Researcher: The target is a NADAR family protein from an unclassified Butyrivibrio, possibly just one domain of it: MAEKNSEYCQLSLWFKGDPIFINGRRYTTASQYIMSEKALLFGDVDTYKKIMNEEDPALCEKLGMQVKNFDEVIWKKCCREIIFNANVGKFLSDKNFSDALKSTGDSVIVEASPTDDIYGAGLAKDDIISQDGTLITPPQNWHVEGSDFQARNELGFVLMAVRDYFKQ

The starting binder is a 66-residue minibinder: LYHRFERPISEEDLDKVEEIRILMYQAFIFGEDKKEEIKDIVSLMSEEDAEEFKKAYPLEFRELGL

Here is the predicted structure of the unmutated complex.
Amino acid sequence: MAEKNSEYCQLSLWFKGDPIFINGRRYTTASQYIMSEKALLFGDVDTYKKIMNEEDPALCEKLGMQVKNFDEVIWKKCCREIIFNANVGKFLSDKNFSDALKSTGDSVIVEASPTDDIYGAGLAKDDIISQDGTLITPPQNWHVEGSDFQARNELGFVLMAVRDYFKQ
Amino acid sequence: LYHRFERPISEEDLDKVEEIRILMYQAFIFGEDKKEEIKDIVSLMSEEDAEEFKKAYPLEFRELGL
Repeated sequence: MAEKNSEYCQLSLWFKGDPIFINGRRYTTASQYIMSEKALLFGDVDTYKKIMNEEDPALCEKLGMQVKNFDEVIWKKCCREIIFNANVGKFLSDKNFSDALKSTGDSVIVEASPTDDIYGAGLAKDDIISQDGTLITPPQNWHVEGSDFQARNELGFVLMAVRDYFKQ
Repeated sequence: LYHRFERPISEEDLDKVEEIRILMYQAFIFGEDKKEEIKDIVSLMSEEDAEEFKKAYPLEFRELGL
């Protein structure tokens, strides 16, 4: 997902590094965990079982699109915490990921995937991140509550939160 | 971020954890009354595995009164 021209391929939800262990289960990618949690959230046990047997992150996301009783409002409410927990587990399980995340220092992290407006900001990297990592924000009052920028950069926001959580 | 087991849990009891987690989503996100159903399934876990699960999910069990 975030592998196109990225120096930080380890930060991708699709990155296949060391096995990830969360709640006693083994996951190949953060995407597998996230989609399995989506299935549990909406009570789709059959799709959950398929996801747990699928190591290809693209197929896990395809299965996640088939989760029964999906409600976008509920998913948006819950997905940030699920993505956060995936990346905490990844940090604790995969040194390549944890080293890569630490190496970002205090930079603002934005997924630079123009084809993924939900997980990225939908803007070119140069429009959002300055050389010193200062965020280029939209003008005030162009949106109502629940800024689209914040919602659309869920992965970048989560990665910065995980980085800060472990800086102690 | 406390949803992490510190020791192995049996495969049979991990299946129960997943069933309980579905019920927890139904209770906390969808507002359904699942306390007794969760309590019943926890009672079928080994004492050691149930304690490990409660240690990993302390806020959830507190909210349920379990």

Where does it sit?

Modeller: On target helices carrying Glu37, Leu40, Leu41 and Tyr48, and the nearby stretch from Phe21 to Arg25. Structures and outcomes here are all computed, with each effect judged from a predicted interface and nothing measured. Each variant is compared with the template, the best design so far.

Researcher: What do p.Leu1Gln and p.Ile22Met do? Binder Leu1 touches target Tyr165, and binder Ile22 touches target Leu40.

Modeller: They are expected to help, and both enter the template. Gln1 has no steady contact, but Met22 reaches target Gly43 and Val45 as well as Leu40. Its longer, flexible chain may fill that patch better, though neither replacement is tested alone.

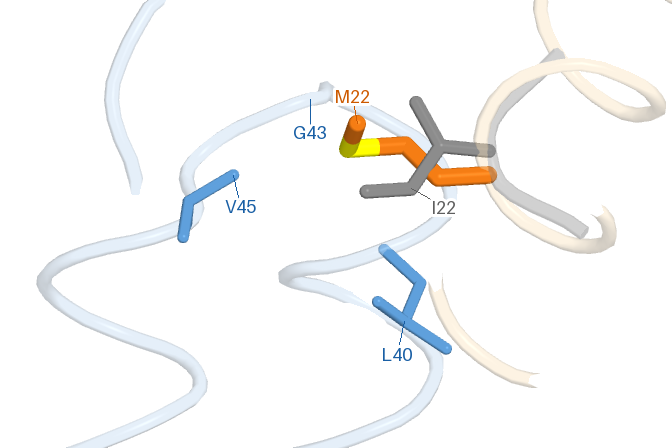
The replacement p.Ile22Met by target Leu40, Gly43 and Val45, with the old side chain gray, the new orange and the target blue. Throughout, dashed lines are the polar contacts of just the one model drawn; the text follows the consensus of the predictions, so the two can differ.

Researcher: And p.Arg4Asn, p.Glu18Asp and p.Lys55Arg? Arg4 touches target Leu92, Glu18 forms a salt bridge with target Arg25 and a hydrogen bond with Tyr48, and Lys55 has no steady partner.

Modeller: This variant scores above the template and replaces it. Asn4 and Arg55 make no lasting contact, while Asp18 keeps both polar links. The shorter acid may hold them with less flexibility, but the contacts don't settle the cause.

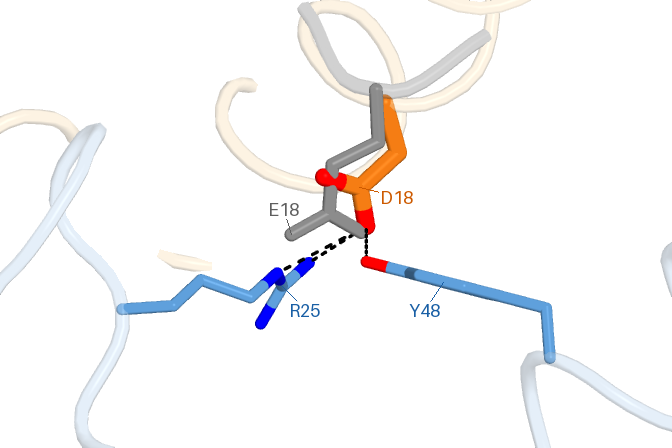
The replacement p.Glu18Asp beside target Arg25 and Tyr48.

Researcher: What about p.Asp18Ser with p.Tyr57Glu? Asp18 holds target Arg25 and Tyr48, and Tyr57 hydrogen-bonds to target Asn23.

Modeller: The pair scores far below the template, with no reliable placement. Serine cannot form a salt bridge, which may contribute.

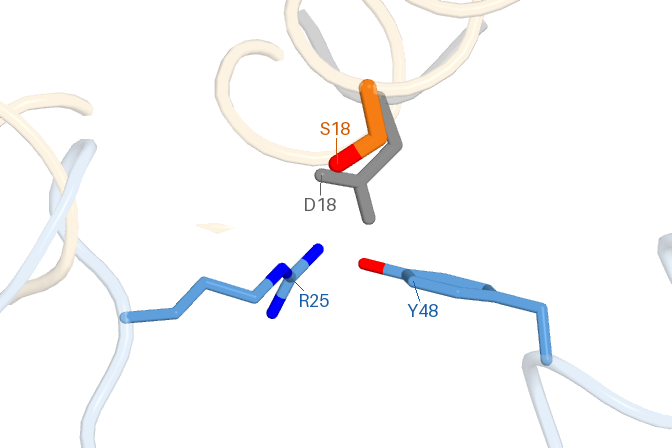
The replacement p.Asp18Ser, overlaid on the template's pose, near target Arg25 and Tyr48.

Researcher: Take p.Leu14Trp, p.Tyr25Ile and p.Tyr57Ser. Leu14 lies against target Gly24, Tyr25 hydrogen-bonds to target Glu37 and covers Leu40 and Leu41, and Tyr57 meets target Asn23.

Modeller: They are expected to hurt badly. The binder's position becomes uncertain. Isoleucine cannot bond to Glu37, and tryptophan may crowd Gly24.

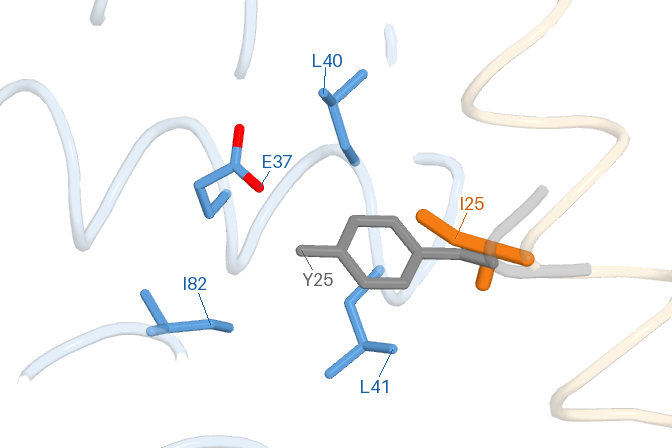
The replacement p.Tyr25Ile near target Glu37, Leu40 and Leu41.

Researcher: How about p.Leu14Ser, p.Asp18Ser and p.Phe30Asn? The old residues meet target Gly24, the Arg25 and Tyr48 pair, and the Leu41, Phe42 and Ile74 patch, respectively.

Modeller: The result is far below the template. Both serines touch target Arg25, and Ser18 still bonds to Tyr48, but the salt bridge is gone and Asn30 leaves the hydrophobic patch. Small polar groups probably replace neither charge nor buried surface.

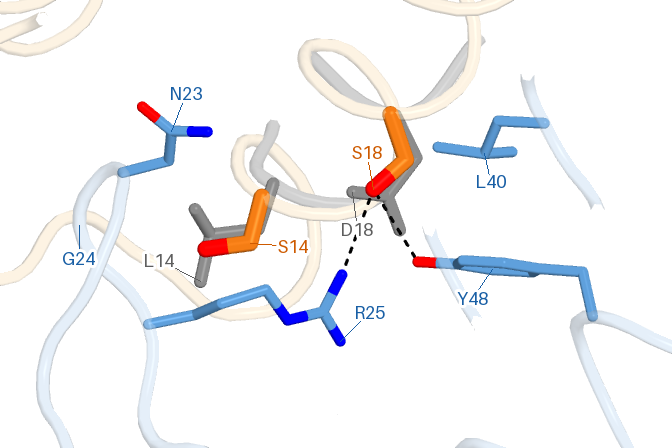
The replacements p.Asp18Ser and p.Leu14Ser near target Gly24, Arg25 and Tyr48.

Researcher: Consider p.Tyr2Trp, p.Leu14Phe, p.Arg21Met and p.Ile29Val. On the target, Tyr2 touches Val88, Gly89 and Leu92, Leu14 touches Gly24, Arg21 pairs with Glu37, and Ile29 meets Leu41, Ile74 and Cys78.

Modeller: A large predicted loss follows, with no trustworthy pose. Bigger rings and a missing positive charge are both plausible causes.

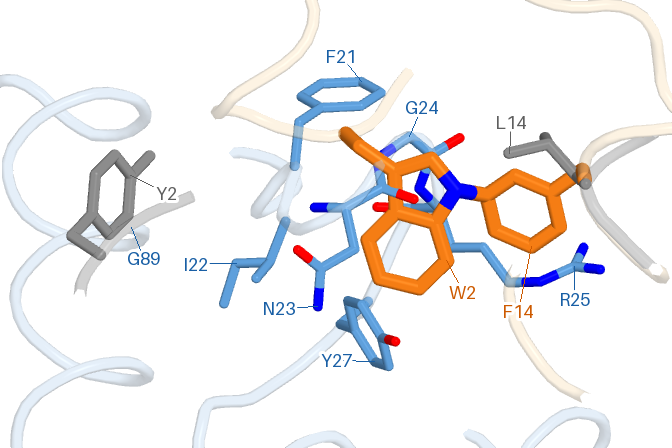
The replacements p.Tyr2Trp and p.Leu14Phe, overlaid on the template's pose, near target Ile22, Gly24 and Gly89.

Researcher: And p.Phe5Lys, p.Arg21Lys and p.Ile29Met? Phe5 rests on target Asn23 and Gly24, Arg21 pairs with target Glu37, and Ile29 sits by target Leu41, Ile74 and Cys78.

Modeller: This scores far below the template. The binder shifts, although Lys21 keeps the salt bridge and Met29 adds target Lys77. Lys5 loses contact, so the missing ring may matter.

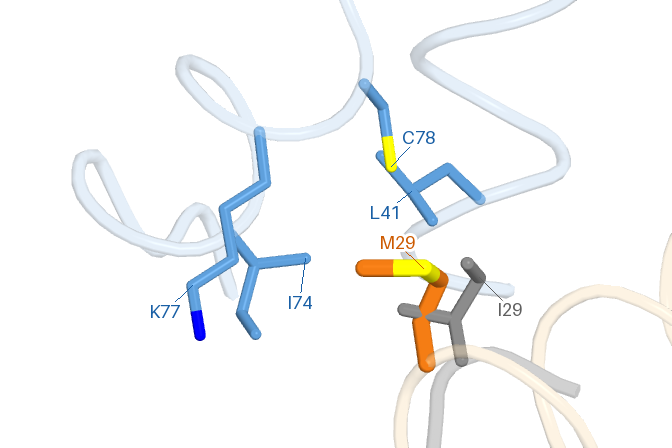
The replacement p.Ile29Met among target Leu41, Ile74, Lys77 and Cys78.

Researcher: What of p.Gln1Lys, p.Asp18Leu, p.Arg21Lys and p.Phe30Ile? Gln1 now has a backbone hydrogen bond to target Glu81, Asp18 and Arg21 pair with target Arg25 and Glu37, and Phe30 covers target Phe42 and its neighbours.

Modeller: They are expected to hurt greatly. No convincing arrangement emerges, perhaps partly because leucine offers target Arg25 no countercharge.

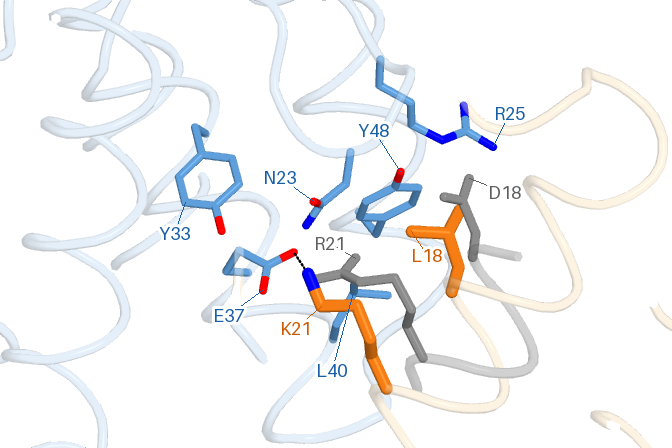
The replacements p.Asp18Leu and p.Arg21Lys near target Arg25, Glu37 and Tyr48.

Researcher: Next come p.Tyr2Ile, p.Asp15Glu, p.Tyr25Arg and p.Tyr57Phe. The old residues engage the target around Val88, Arg25, Glu37 and Asn23, respectively.

Modeller: The variant falls far below the template. Ile2 turns toward target Tyr165 and Phe166, Glu15 only grazes target Arg25, and Phe57 lacks the hydroxyl to bond with Asn23. The binder's new Arg25 pairs with target Glu37 but loses Leu40, so one new salt bridge seemingly cannot offset these losses.

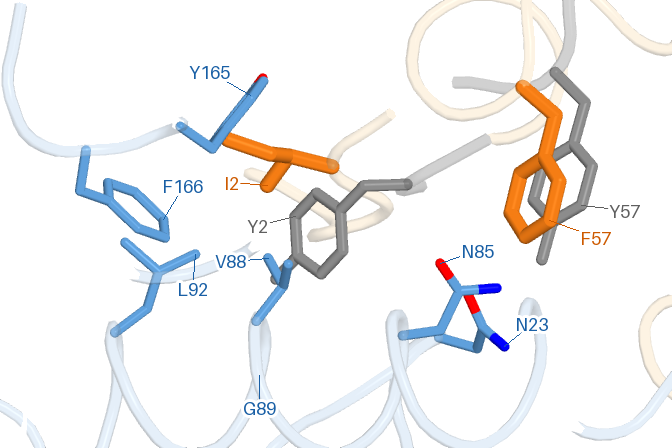
The replacements p.Tyr2Ile and p.Tyr57Phe near target Asn23, Val88, Tyr165 and Phe166.

Researcher: What happens with p.Gln1Ile, p.Phe5Tyr, p.Leu14Arg and p.Met22Glu? Gln1 meets target Glu81, Phe5 and Leu14 share target Gly24, and Met22 covers target Leu40 and Val45.

Modeller: The predicted harm is large, and the docking is unresolved. Glu22 may suit that nonpolar patch poorly, and target Arg25 may repel Arg14.

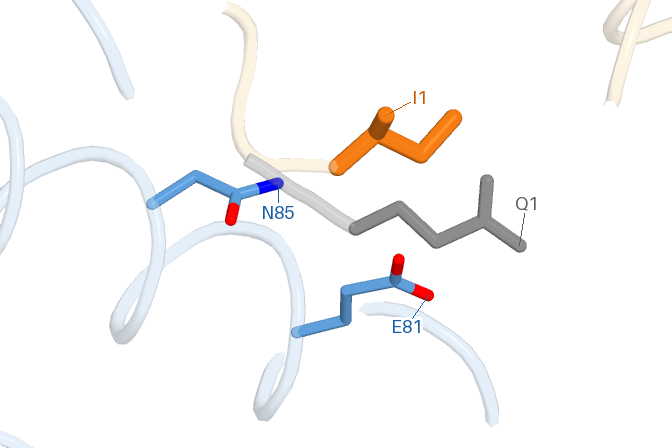
The replacement p.Gln1Ile, overlaid on the template's pose, near target Glu81 and Asn85.

Researcher: And p.Met22Ile, p.Phe30Tyr and p.Tyr57Asn? Met22 spans target Leu40, Gly43 and Val45, Phe30 covers target Leu41, Phe42 and Ile74, and Tyr57 bonds to target Asn23.

Modeller: Together they score far below the template. Binder Ile22 retains only Leu40, while Tyr30 and Asn57 scarcely reach their partners. Packing probably weakens in several places at once.

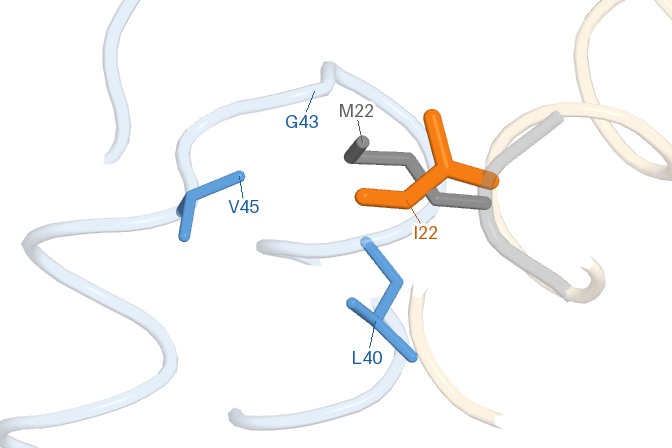
The replacement p.Met22Ile beside target Leu40, Gly43 and Val45.

Researcher: How do p.His3Asp, p.Phe5Val and p.Tyr57Gln fare? His3 brushes target Asn23, Phe5 rests against it, and Tyr57 bonds to it.

Modeller: They are expected to hurt severely. Asp3 and Val5 have no steady partners, and Gln57 hardly reaches Asn23. The binder's hold on that target loop seems to loosen.

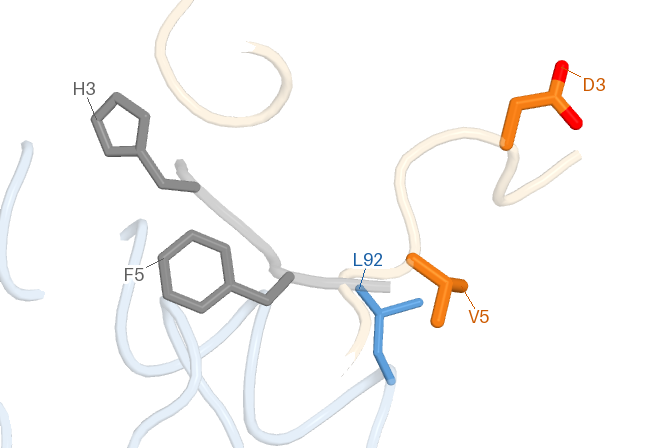
The replacements p.Phe5Val and p.His3Asp, with the old binder overlaid on the new pose and target Leu92 drawn.

Researcher: Take p.Phe5Leu, p.Asp18Ser and p.Met22Gln, where the old residues meet target Asn23, Arg25 and Leu40, respectively.

Modeller: This lands far below the template. The binder docks differently, with Ser18 bonding to the target backbone at Leu40 and Gly43, and Leu5 and Gln22 making only glancing contact. The lost residues may have helped fix its orientation.

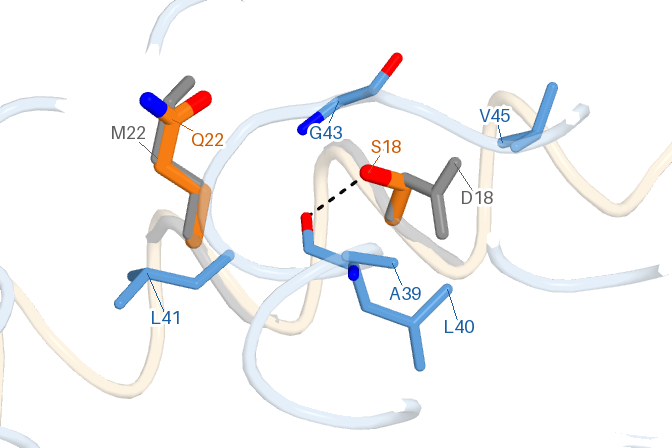
The replacements p.Asp18Ser and p.Met22Gln near target Leu40, Leu41 and Gly43, with the old binder overlaid on the new pose.

Researcher: What about p.Gln1Met, p.Tyr2Phe, p.Asp15Leu and p.Tyr25Ser? Their predecessors engage the target at Glu81, around Val88, at Arg25 and at Glu37, in that order.

Modeller: The set is expected to hurt considerably. Met1 keeps the backbone bond, and Phe2 adds target Ile22 and Asn85. However, Leu15 loses its salt bridge and Ser25 no longer reaches Glu37, which likely outweighs any gain.

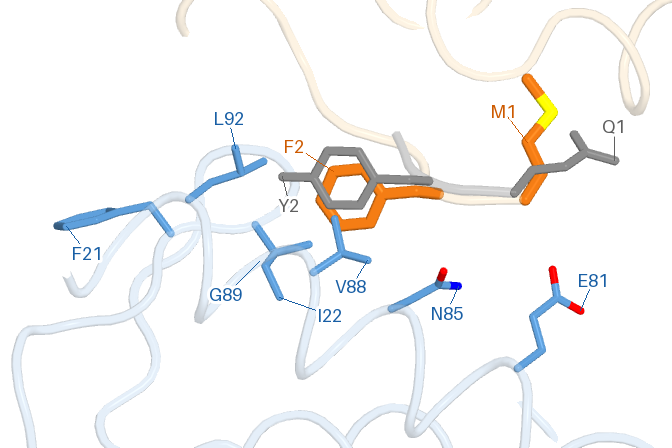
The replacements p.Tyr2Phe and p.Gln1Met near target Ile22, Glu81, Asn85 and Val88.

Researcher: And p.Tyr25Asn with p.Tyr57Ser? Those tyrosines hydrogen-bond to target Glu37 and Asn23.

Modeller: The pair scores far below the template. Asn25 bonds to the backbone of target Leu40 instead, and Ser57 loses contact. Both are probably too short to do tyrosine's job.

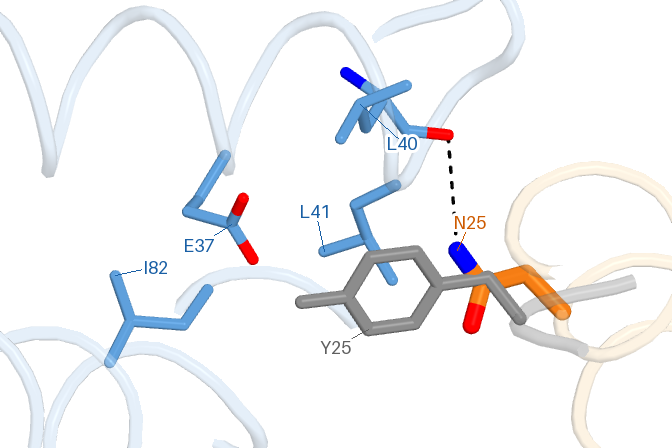
The replacement p.Tyr25Asn near target Glu37, Leu40 and Leu41.

Researcher: Consider p.Tyr2Phe, p.Glu6Asp, p.Leu44Glu and p.Leu59Glu. Only Tyr2 has steady contacts, with target Val88, Gly89 and Leu92.

Modeller: This scores above the template, and all four are carried forward. Phe2 again adds target Ile22 and Asn85, while the new acids stay off the interface. A ring without a hydroxyl may nestle better into this largely nonpolar patch, though the other replacements could contribute.

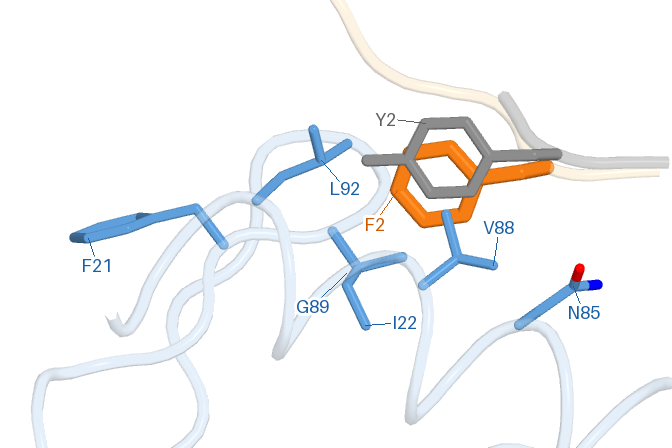
The replacement p.Tyr2Phe among target Ile22, Asn85, Val88, Gly89 and Leu92.

Researcher: What do p.Asp15Pro and p.Ile29Leu do? Asp15 pairs with target Arg25, and Ile29 touches target Leu41, Ile74 and Cys78.

Modeller: They are expected to hurt. Pro15 only skims Arg25, binder Glu11 loses its salt bridge there too, and Leu29 keeps only Cys78. Proline may distort the helix, and leucine's different branching may fit less well.

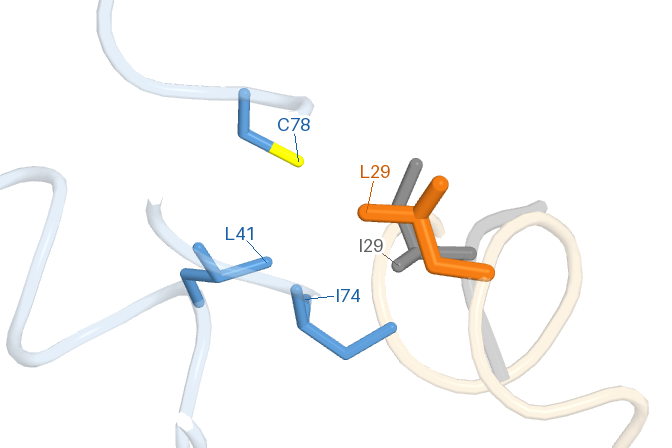
The replacement p.Ile29Leu near target Leu41, Ile74 and Cys78.

Researcher: How about p.Leu14Tyr, p.Asp18Asn and p.Tyr25Met? The old residues meet target Gly24, Arg25 and Glu37, respectively.

Modeller: The variant drops far below the template, without a dependable pose. Asparagine lacks the charge and methionine the hydroxyl, so both polar anchors probably suffer.

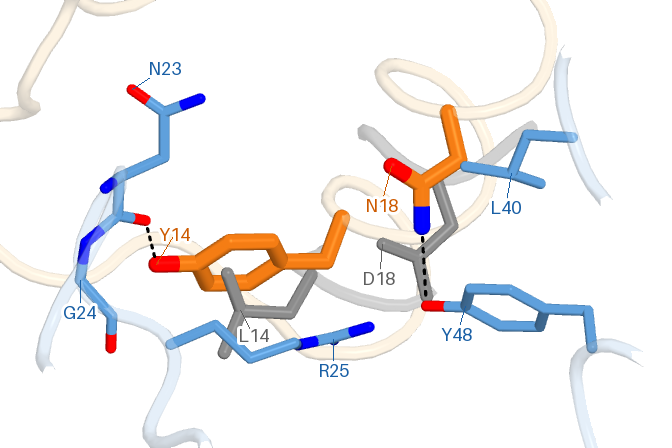
The replacements p.Leu14Tyr and p.Asp18Asn near target Gly24, Arg25 and Tyr48.

Researcher: And p.Phe2Thr, p.Asp18Trp and p.Met22Phe? Phe2 fills the patch around target Val88, Asp18 holds target Arg25 and Tyr48, and Met22 covers target Leu40.

Modeller: These are expected to hurt heavily. No clear binding position remains. Threonine may be too small, and the new rings too bulky.

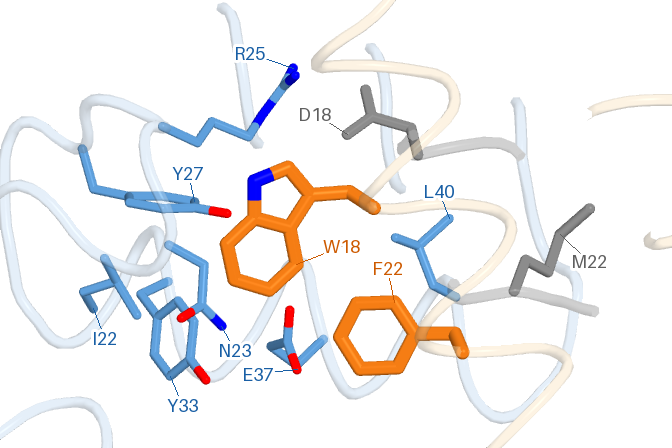
The replacements p.Asp18Trp and p.Met22Phe, with target Arg25, Glu37 and Leu40 drawn.

Researcher: Which design is best overall?

Modeller: The template that gained Phe2. It scores far above the start, with a confidently predicted interface: QFHNFDRPISEEDLDKVDEIRMLMYQAFIFGEDKKEEIKDIVSEMSEEDAEEFKRAYPEEFRELGL

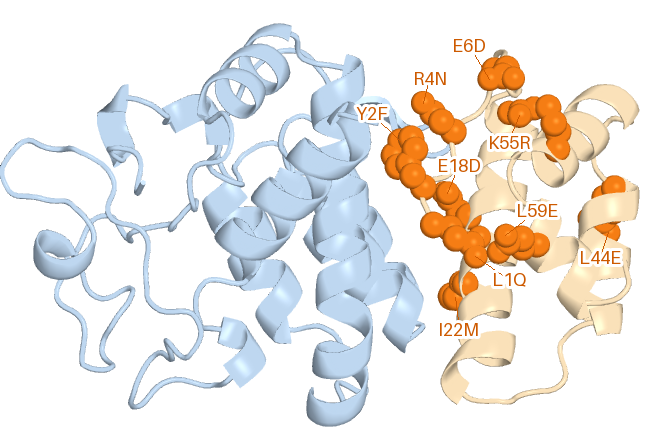
The final complex, with the target pale blue, the binder pale orange and side chains that differ from the start as orange spheres.

Researcher: So what does this target want?

Modeller: The predictions favor binder acids at 11, 15 and 18 around target Arg25, with Asp18 also bonding to Tyr48. They favor Arg21 and Tyr25 facing target Glu37, and Phe5, Leu14 and Tyr57 along target Asn23 and Gly24. Nonpolar patches suit binder Phe2 by target Val88 and Leu92, Met22 over target Leu40 and Val45, and Ile29 and Phe30 by target Leu41 and Ile74.

Because replacements always come in groups, individual roles remain inferences. Still, the predictions advise against neutralizing positions 15 or 18, enlarging Leu14, replacing Tyr25 or Tyr57, or putting polar side chains at 22 or 30.